Interviewer: What is the target?

Designer: It is a monooxygenase from Mycobacteriales, or possibly one domain of it, and the binder is a nanobody.

Interviewer: And the site?

Designer: It is a patch of strands and adjoining loops, approached by the nanobody's binding loops, CDR1, CDR2 and CDR3. Every structure and outcome here is computed, not measured.

Interviewer: Here is the target sequence: MAIIGSYERHPDLGCEAVVFLDEESDACVQLQRDLPGGPRAAEYCLTTGASAPVYDAVTQWRRVDDRFEFALVPRAARLFGDEVISFDVIAGDDVTVDELAEHVERLLR

And the starting nanobody: QVQLVESGGGLVQAGDSLRLSCAASGRTASILTMAWFRQAPGKEREFVAAIELGDGSTYYADSVRGRFTISKDNAKNTVNLRMNSLKSEDTAIYYCAASSLLLGDKIGLEYAYKYWGQGTQVTVSS

Here is the predicted structure of the unmutated complex.
Amino acid sequence: MAIIGSYERHPDLGCEAVVFLDEESDACVQLQRDLPGGPRAAEYCLTTGASAPVYDAVTQWRRVDDRFEFALVPRAARLFGDEVISFDVIAGDDVTVDELAEHVERLLR
Amino acid sequence: QVQLVESGGGLVQAGDSLRLSCAASGRTASILTMAWFRQAPGKEREFVAAIELGDGSTYYADSVRGRFTISKDNAKNTVNLRMNSLKSEDTAIYYCAASSLLLGDKIGLEYAYKYWGQGTQVTVSS
Repeated sequence: MAIIGSYERHPDLGCEAVVFLDEESDACVQLQRDLPGGPRAAEYCLTTGASAPVYDAVTQWRRVDDRFEFALVPRAARLFGDEVISFDVIAGDDVTVDELAEHVERLLR
Repeated sequence: QVQLVESGGGLVQAGDSLRLSCAASGRTASILTMAWFRQAPGKEREFVAAIELGDGSTYYADSVRGRFTISKDNAKNTVNLRMNSLKSEDTAIYYCAASSLLLGDKIGLEYAYKYWGQGTQVTVSS
């Protein structure tokens, strides 16, 4: 299963996002956070578009090579059906997997 | 990579109802918010209504609250706008728009939406 990872920065909307898209199943997992200085910059959300977003949903995350793993808080685990979500990432246009990992680390801080 | 197609516009009398539909196609998995905007002749395009696809939360401009209802079709990437008690002031081109972001208090801002349809005309005669 190939998951395309990308990064978006929206200074005019004051936010940034890391997007993981499974083109085959048309499923998406997205991390979104306001840029520093924004009203909600102290928290991030995890969303799929299929259920309510969950703020501060990740307790721990790690990367081994191109595999990203996210351990979830109980309410996110109930919505996503698993206490840990993980997938192998292929970097989309204009980003490397290393850069995606840096963006994830920053958004989850 | 996302295409939006509006339908359902037309000419109606004041007090009538209309239902607009917007069908999304292409890479729709990342779409989190869909909205309707409208543009009357000689005016700037303005926000009408929006829906967050994940939890179904809805938002309305004050000028349409209580008269218009935005909804989504659970089985399709389709959003509808039911417009009741139409007034001549509702005459406009209605545009469907979509965003890949959760917009919060920016949900009414035209520039928050990346994808746009070509619009459908609604004309309300007095």

Numbering is sequential along each chain, not by an antibody scheme. Each design changes the parent, meaning the best design so far. What happens with L53W and L102H?

Designer: Predicted binding is weaker. In CDR2, position 53 only grazes the target's Gly49, whether leucine or tryptophan. In CDR3, His102 keeps the backbone hydrogen bond to the target's Gln32 and the contact with Pro53, and adds a hydrogen bond to Tyr55, but loses leucine's packing against Thr47. The new bond may be a poor trade, though either change could be responsible.

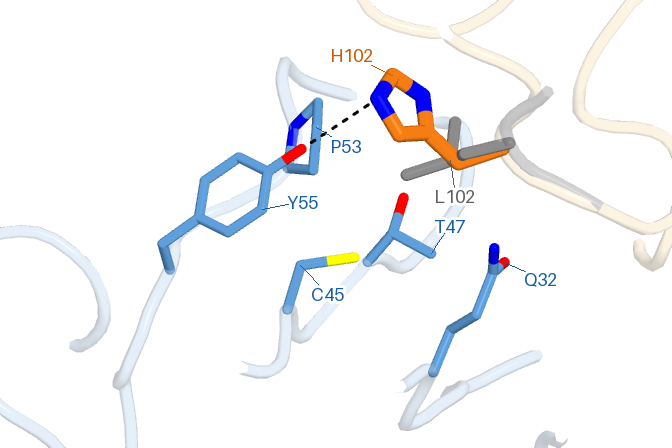
L102H beside the target's Gln32, Thr47, Pro53 and Tyr55, with the old side chain gray, the new one orange and target residues blue. In every panel, a dashed line is a polar contact in that particular model; the description keeps to bonds found in a majority of the models.

Interviewer: What about S100K and L101Y in CDR3?

Designer: That design ranks lower. Lys100 adds a salt bridge to the target's Glu8, and Tyr101 hydrogen-bonds to Glu8 and His10 while keeping leucine's contacts with His10, Cys15 and Gln32. But the binder's Gly54 loses its backbone bond to the target's Gly49, and CDR3 loses packing against Thr47 and Leu13. The larger side chains may gain locally by unsettling the wider fit.

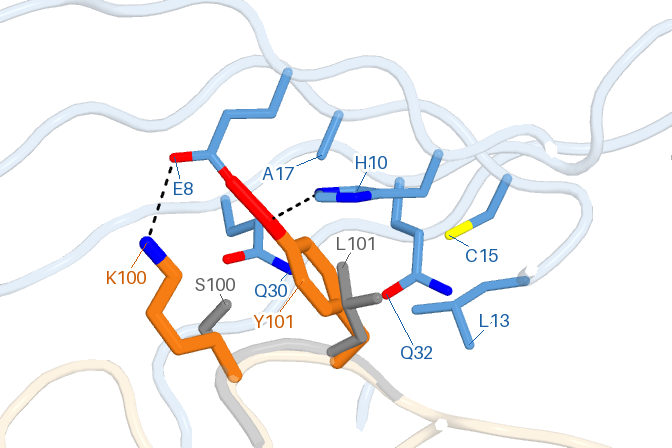
L101Y and S100K with the target's Glu8, His10, Cys15, Gln30 and Gln32.

Interviewer: And D55S with S100G?

Designer: This pair ranks higher and becomes the parent. Ser55 in CDR2 rests against the target's Ala52 as aspartate did, and Gly100 retains the backbone bond to its Gln30, which needs no side chain. The binder's Leu102 even loses contact with the target's Thr47, so the contacts don't explain the gain.

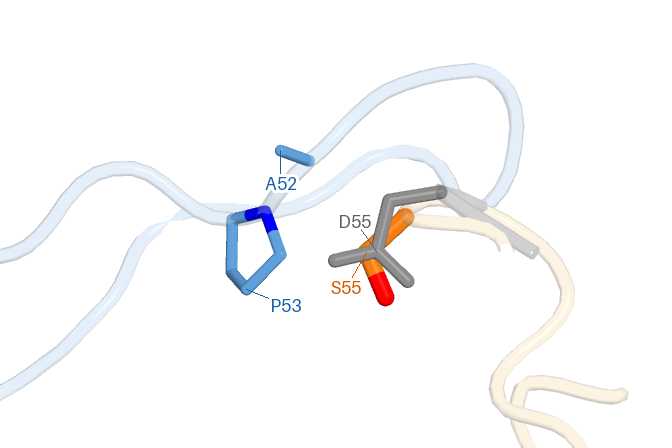
D55S next to the target's Ala52 and Pro53.

Interviewer: How do A29N and G54I fare?

Designer: They are computed to be strongly unfavorable, with no reliable bound structure. In the parent, CDR1's Ala29 lies against the target's Asp26 and Ala27, with a backbone bond to Asp26, while Gly54 bonds backbone to backbone with the target's Gly49. Such close approaches may leave little room for larger side chains.

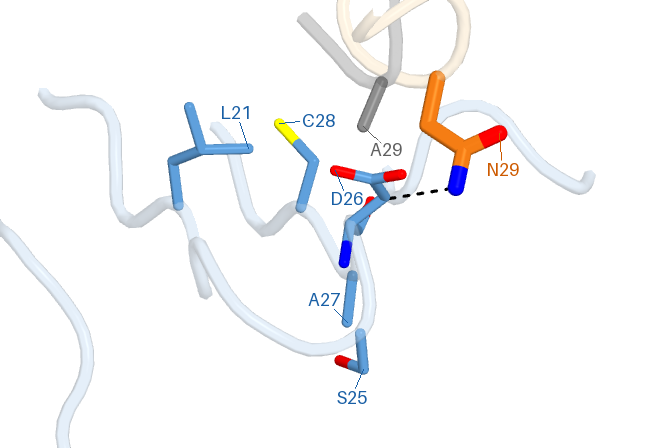
A29N among the target's Leu21, Asp26, Ala27 and Cys28.

Interviewer: What do T28S and A112W do?

Designer: Predicted binding is much weaker, and the nanobody cannot be placed with confidence. Its Thr28 normally hydrogen-bonds to the target's Asp26, and CDR3's Ala112 sits against the target's Leu13. Serine preserves the hydroxyl, so the bulky tryptophan is the likelier suspect, but that is an inference.

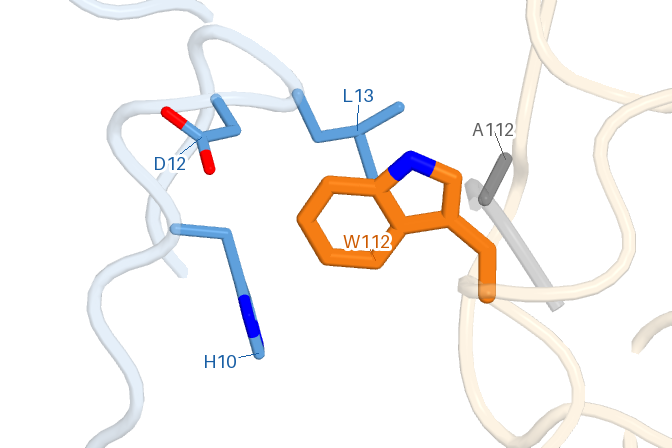
A112W near the target's His10, Asp12 and Leu13.

Interviewer: Suppose the changes are S30T, G54N and L102G.

Designer: The design ranks far lower and has no trustworthy pose. The parent's Ser30 only brushes the target's Cys28, but the other positions do more. Asparagine could disturb Gly54's close approach to the target's Gly49, and glycine removes Leu102's packing against Pro53, perhaps also loosening the backbone that bonds to Gln32.

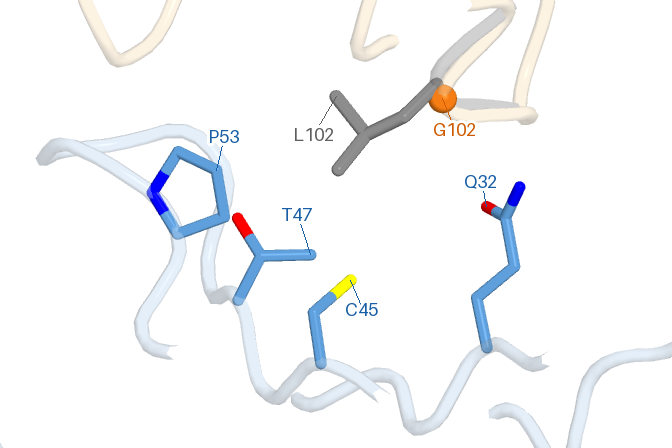
L102G overlaid on the parent's pose, with the target's Gln32, Thr47 and Pro53.

Interviewer: What about G26P and S55F?

Designer: They are computed to be very unfavorable, leaving the binding geometry uncertain. In the parent, Gly26 skims the target's Asp26 and Ser55 meets its Ala52. Proline may force CDR1 into a different shape, or phenylalanine may be too large beside Ala52.

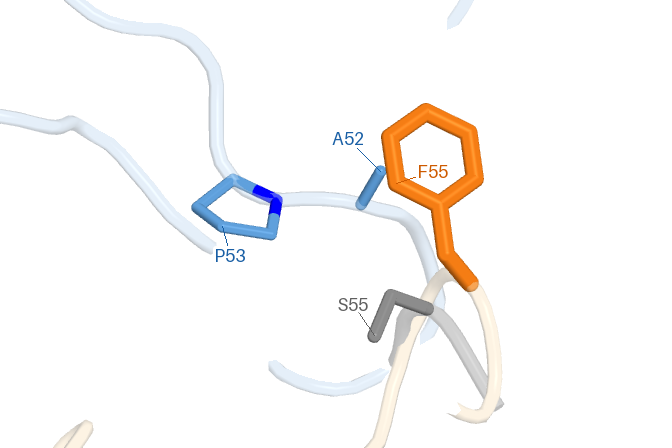
S55F beside the target's Ala52 and Pro53.

Interviewer: How about T28R, L32F and L102E?

Designer: Together they rank lower. Arg28 holds the target's Asp26 through a backbone bond in place of threonine's hydrogen bond. Phe32 extends leucine's contact with the target's Thr47 to Gln30, Thr48 and Gly49, and Glu102 adds a hydrogen bond to Thr47. Meanwhile the binder's Arg27 picks up the target's Leu21 but loses its salt bridge to Glu23. Broader contact may not repay a rearranged CDR1 or a partly buried glutamate.

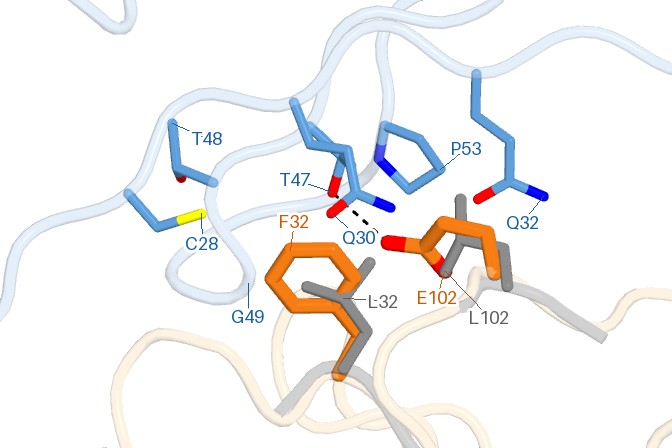
L32F and L102E with the target's Gln30, Gln32, Thr47, Thr48, Gly49 and Pro53.

Interviewer: And L32I, S55D and Y111E?

Designer: Predicted binding weakens. Ile32 touches the target's Thr48 instead of Thr47, and Asp55 still meets Ala52. In CDR3, Tyr111 lay against the target's Asp12 and Leu13, which glutamate hardly reaches. Losing the ring and putting an acid near Asp12 is a plausible cost, though not an isolated one.

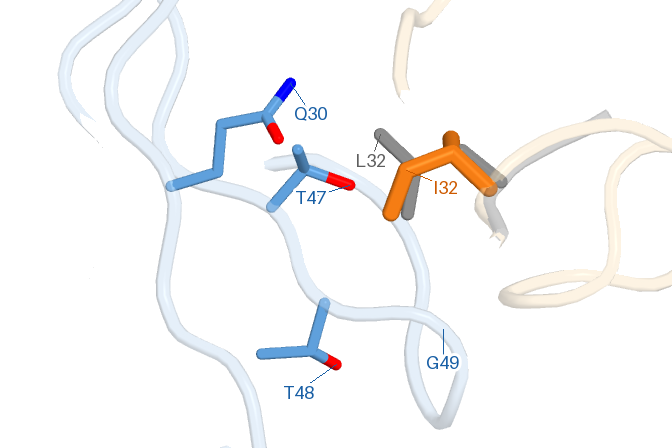
L32I near the target's Gln30, Thr47, Thr48 and Gly49.

Interviewer: What if L101Y is paired with A112G?

Designer: That ranks far lower. Tyr101 again hydrogen-bonds to the target's Glu8 and His10, and also reaches Ala17. Gly112 nearly loses the target's Leu13, although the binder's Leu103 now contacts it. Alanine's methyl group may matter, and in neither pairing do tyrosine's added bonds yield a better design.

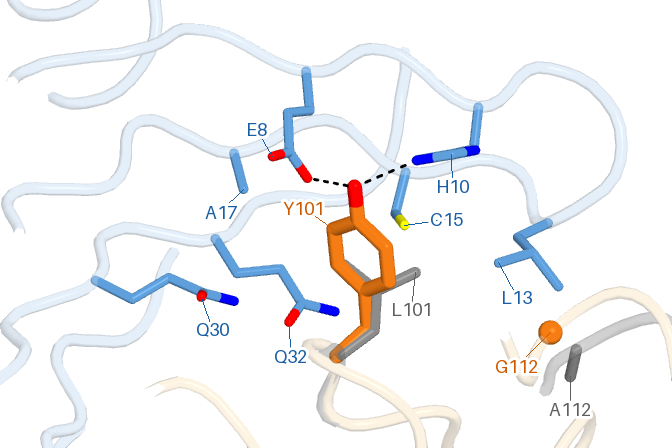
L101Y and A112G with the target's Glu8, His10, Leu13, Cys15 and Ala17.

Interviewer: What comes of S30T and S55E?

Designer: Predicted binding is essentially unchanged, so the parent stays. Thr30 and the binder's Arg27 both gain contact with the target's Leu21, and Glu55 still meets Ala52. Unless the effects cancel, both changes are tolerated, suggesting that S30T was not the main problem when it accompanied G54N and L102G.

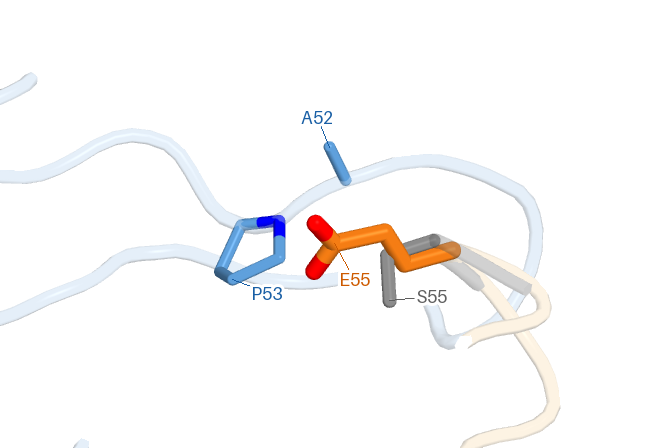
S55E alongside the target's Ala52 and Pro53.

Interviewer: How do R27V, G56R and S57N compare?

Designer: Predicted binding is stronger, and all three carry forward. Val27 gives up arginine's salt bridge to the target's Glu23 but lies against both Glu23 and Leu21, and the binder's Thr28 gains a backbone bond to the target's Asp26. An exposed salt bridge competes with water, so nonpolar contact may be worth more. Positions 56 and 57 have no lasting target contact before or after, but could act indirectly.

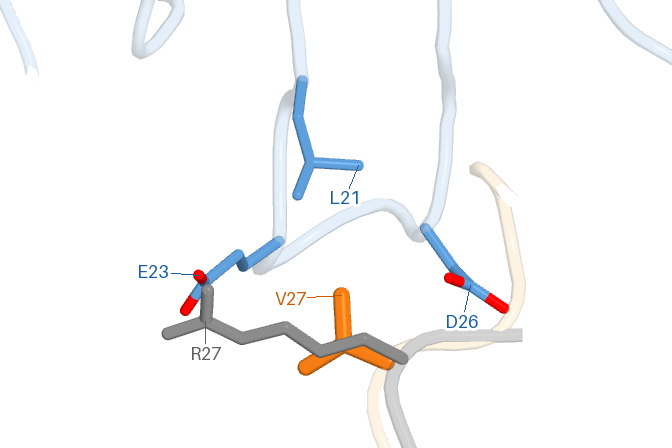
R27V with the target's Leu21, Glu23 and Asp26.

Interviewer: What about S30I and L32K in CDR1?

Designer: These are computed to be favorable, giving a new parent. Ile30 settles against the target's Leu21, which serine only brushed. Where leucine met just the target's Thr47, Lys32 lies along Gln30, Thr47, Thr48 and Gly49 and hydrogen-bonds to Gln30. Phenylalanine covered the same residues without that bond, so a flexible chain with a polar tip may suit this surface, though Ile30 could share the credit.

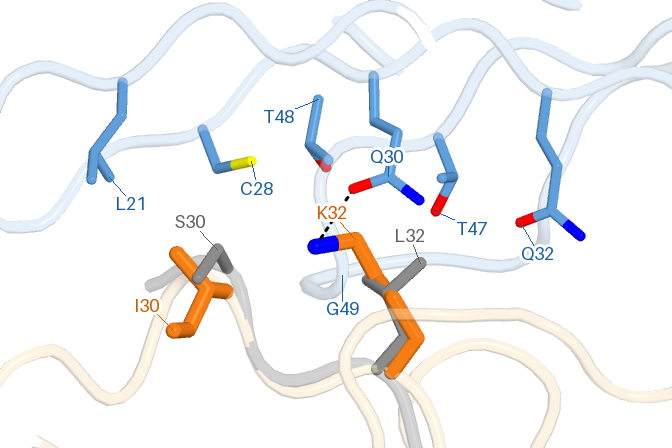
L32K and S30I with the target's Leu21, Gln30, Thr47, Thr48 and Gly49.

Interviewer: And A29V, L53Y and L101D?

Designer: The design ranks much lower, and no convincing complex emerges. Valine may crowd Ala29's place against the target's Asp26 and Ala27. Aspartate puts a charge where Leu101 nestled among the target's His10, Cys15 and Gln32. Leu53 hardly touched the target's Gly49, so tyrosine's part is harder to judge.

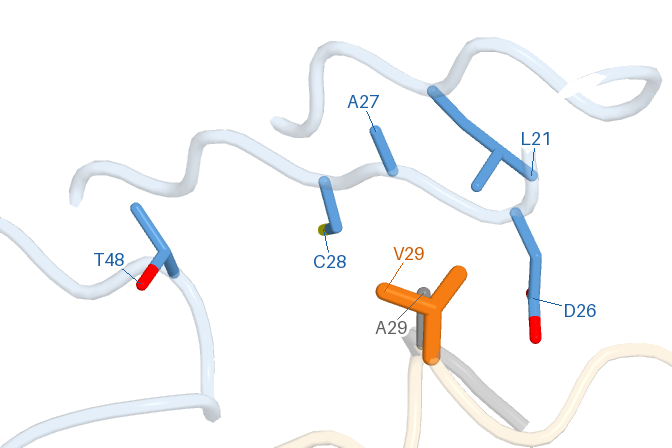
A29V overlaid on the parent's pose, with the target's Leu21, Asp26 and Ala27.

Interviewer: What happens with T28L and L101T?

Designer: Predicted binding is far weaker, with no dependable placement on the target. The parent's Thr28 holds the target's Asp26 through both backbone and side chain, and leucine has no hydroxyl to offer. Threonine at 101 is shorter and more polar than leucine, and may underfill the space by the target's His10, Cys15 and Gln32.

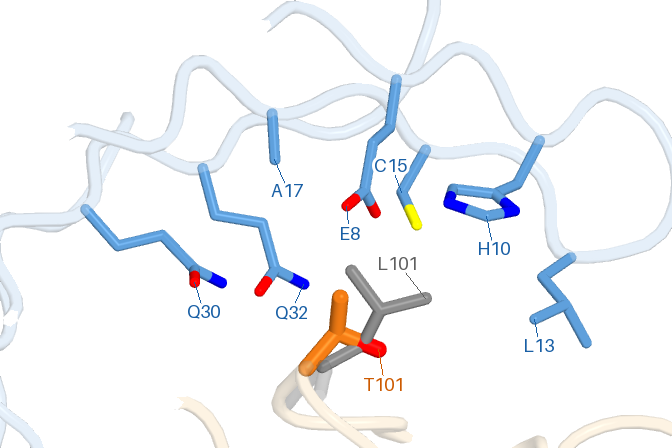
L101T overlaid on the parent's pose, with the target's His10, Cys15 and Gln32.

Interviewer: How about G54S and K106E?

Designer: They are computed to be highly unfavorable. In this parent, Gly54 bonds backbone to backbone with the target's Ala52. Ser54 loses that bond and touches Ser51 instead, while the binder's Ser55 comes away from Ala52. CDR3's Glu106 still contacts the target's Leu13, as lysine did. Even a small side chain at 54 seems to displace CDR2, though the charge reversal may contribute.

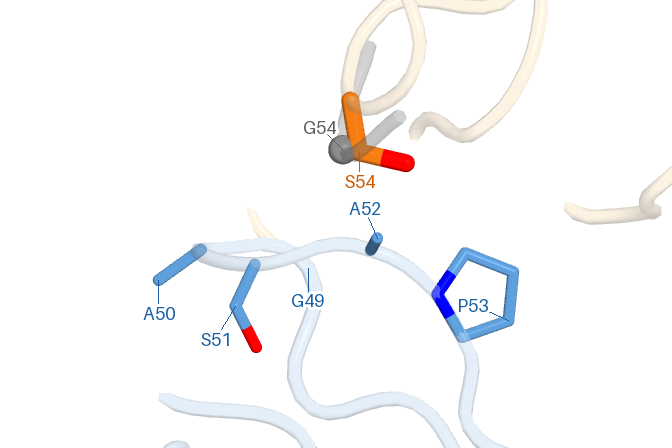
G54S beside the target's Gly49, Ser51 and Ala52.

Interviewer: What do V27R, T33V and S55D give?

Designer: A design that ranks lower. Arg27 restores the salt bridge to the target's Glu23 and still touches Leu21, but Asp55 only skims Ala52 and Pro53. The binder's Ala29 loses the target's Ala27, and Lys32 loses its bond to Gln30 and its contact with Gly49. Position 33 makes no persistent contact either way.

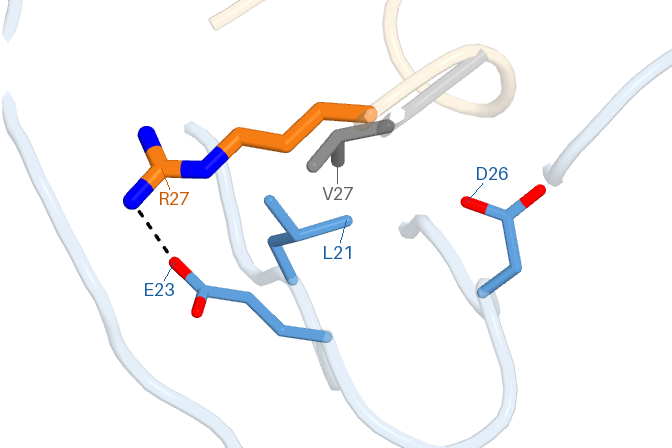
V27R near the target's Leu21, Glu23 and Asp26.

Interviewer: And V27R with S55D, keeping Thr33?

Designer: Predicted binding is again weaker, so the drop does not require T33V. Arg27 bridges to the target's Glu23 but leaves Leu21, Asp55 again sits loosely, and the binder's Ala29 and Lys32 suffer the same losses. This supports Val27 and Ser55 as a pair, without separating them.

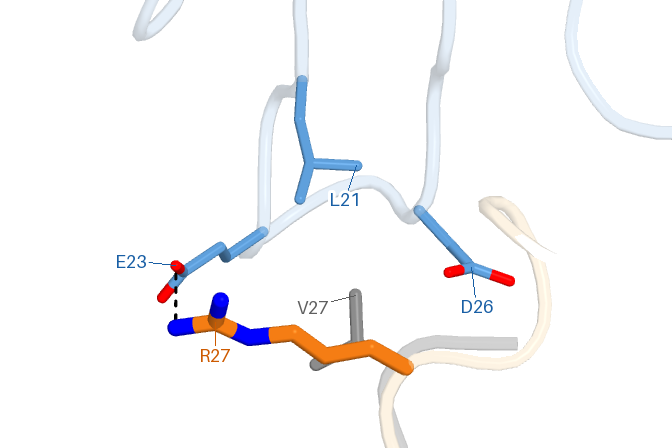
V27R with the target's Leu21, Glu23 and Asp26.

Interviewer: Which design is best overall?

Designer: The one carrying R27V, S30I, L32K, D55S, G56R, S57N and S100G. It ranks far higher than the start, and its interface is predicted with confidence.

Its sequence is: QVQLVESGGGLVQAGDSLRLSCAASGVTAIIKTMAWFRQAPGKEREFVAAIELGSRNTYYADSVRGRFTISKDNAKNTVNLRMNSLKSEDTAIYYCAASGLLLGDKIGLEYAYKYWGQGTQVTVSS

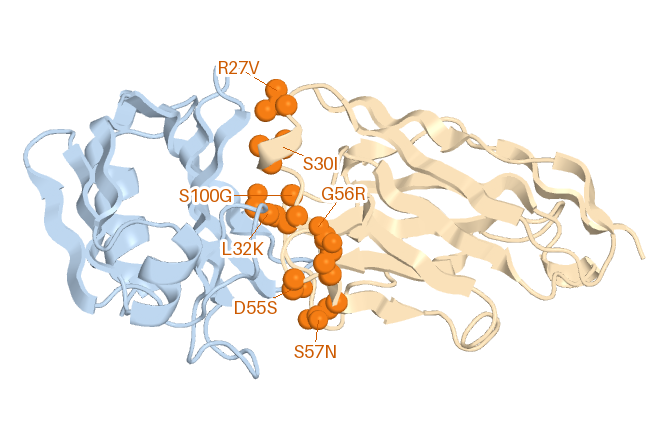
The final complex, with the target pale blue, the binder pale orange and side chains that differ from the start as orange spheres.

Interviewer: What does this target want from a binder?

Designer: Changes came in groups, so preferences at single positions are inferences. In CDR1, the predictions favor nonpolar Val27 and Ile30 against the target's Leu21, a hydroxyl-bearing Thr28 and small Ala29 at its Asp26, and a long, polar-tipped Lys32 reaching its Gln30. In CDR2, they favor Gly54 and a small Ser55 close to the target's Ala52.

In CDR3, they favor backbone bonds from Gly100 and Leu102 to the target's Gln30 and Gln32, with Leu101 against His10 and Cys15 and Leu102 against Pro53. The binder's Lys106, Tyr111 and Ala112 gather around the target's Leu13.

They argue against any side chain at binder position 54, extra bulk at 29, or replacing Leu101, Leu102 or Ala112. Above all, they discourage adding a salt bridge or hydrogen bond at the expense of the backbone bonds and close packing around it.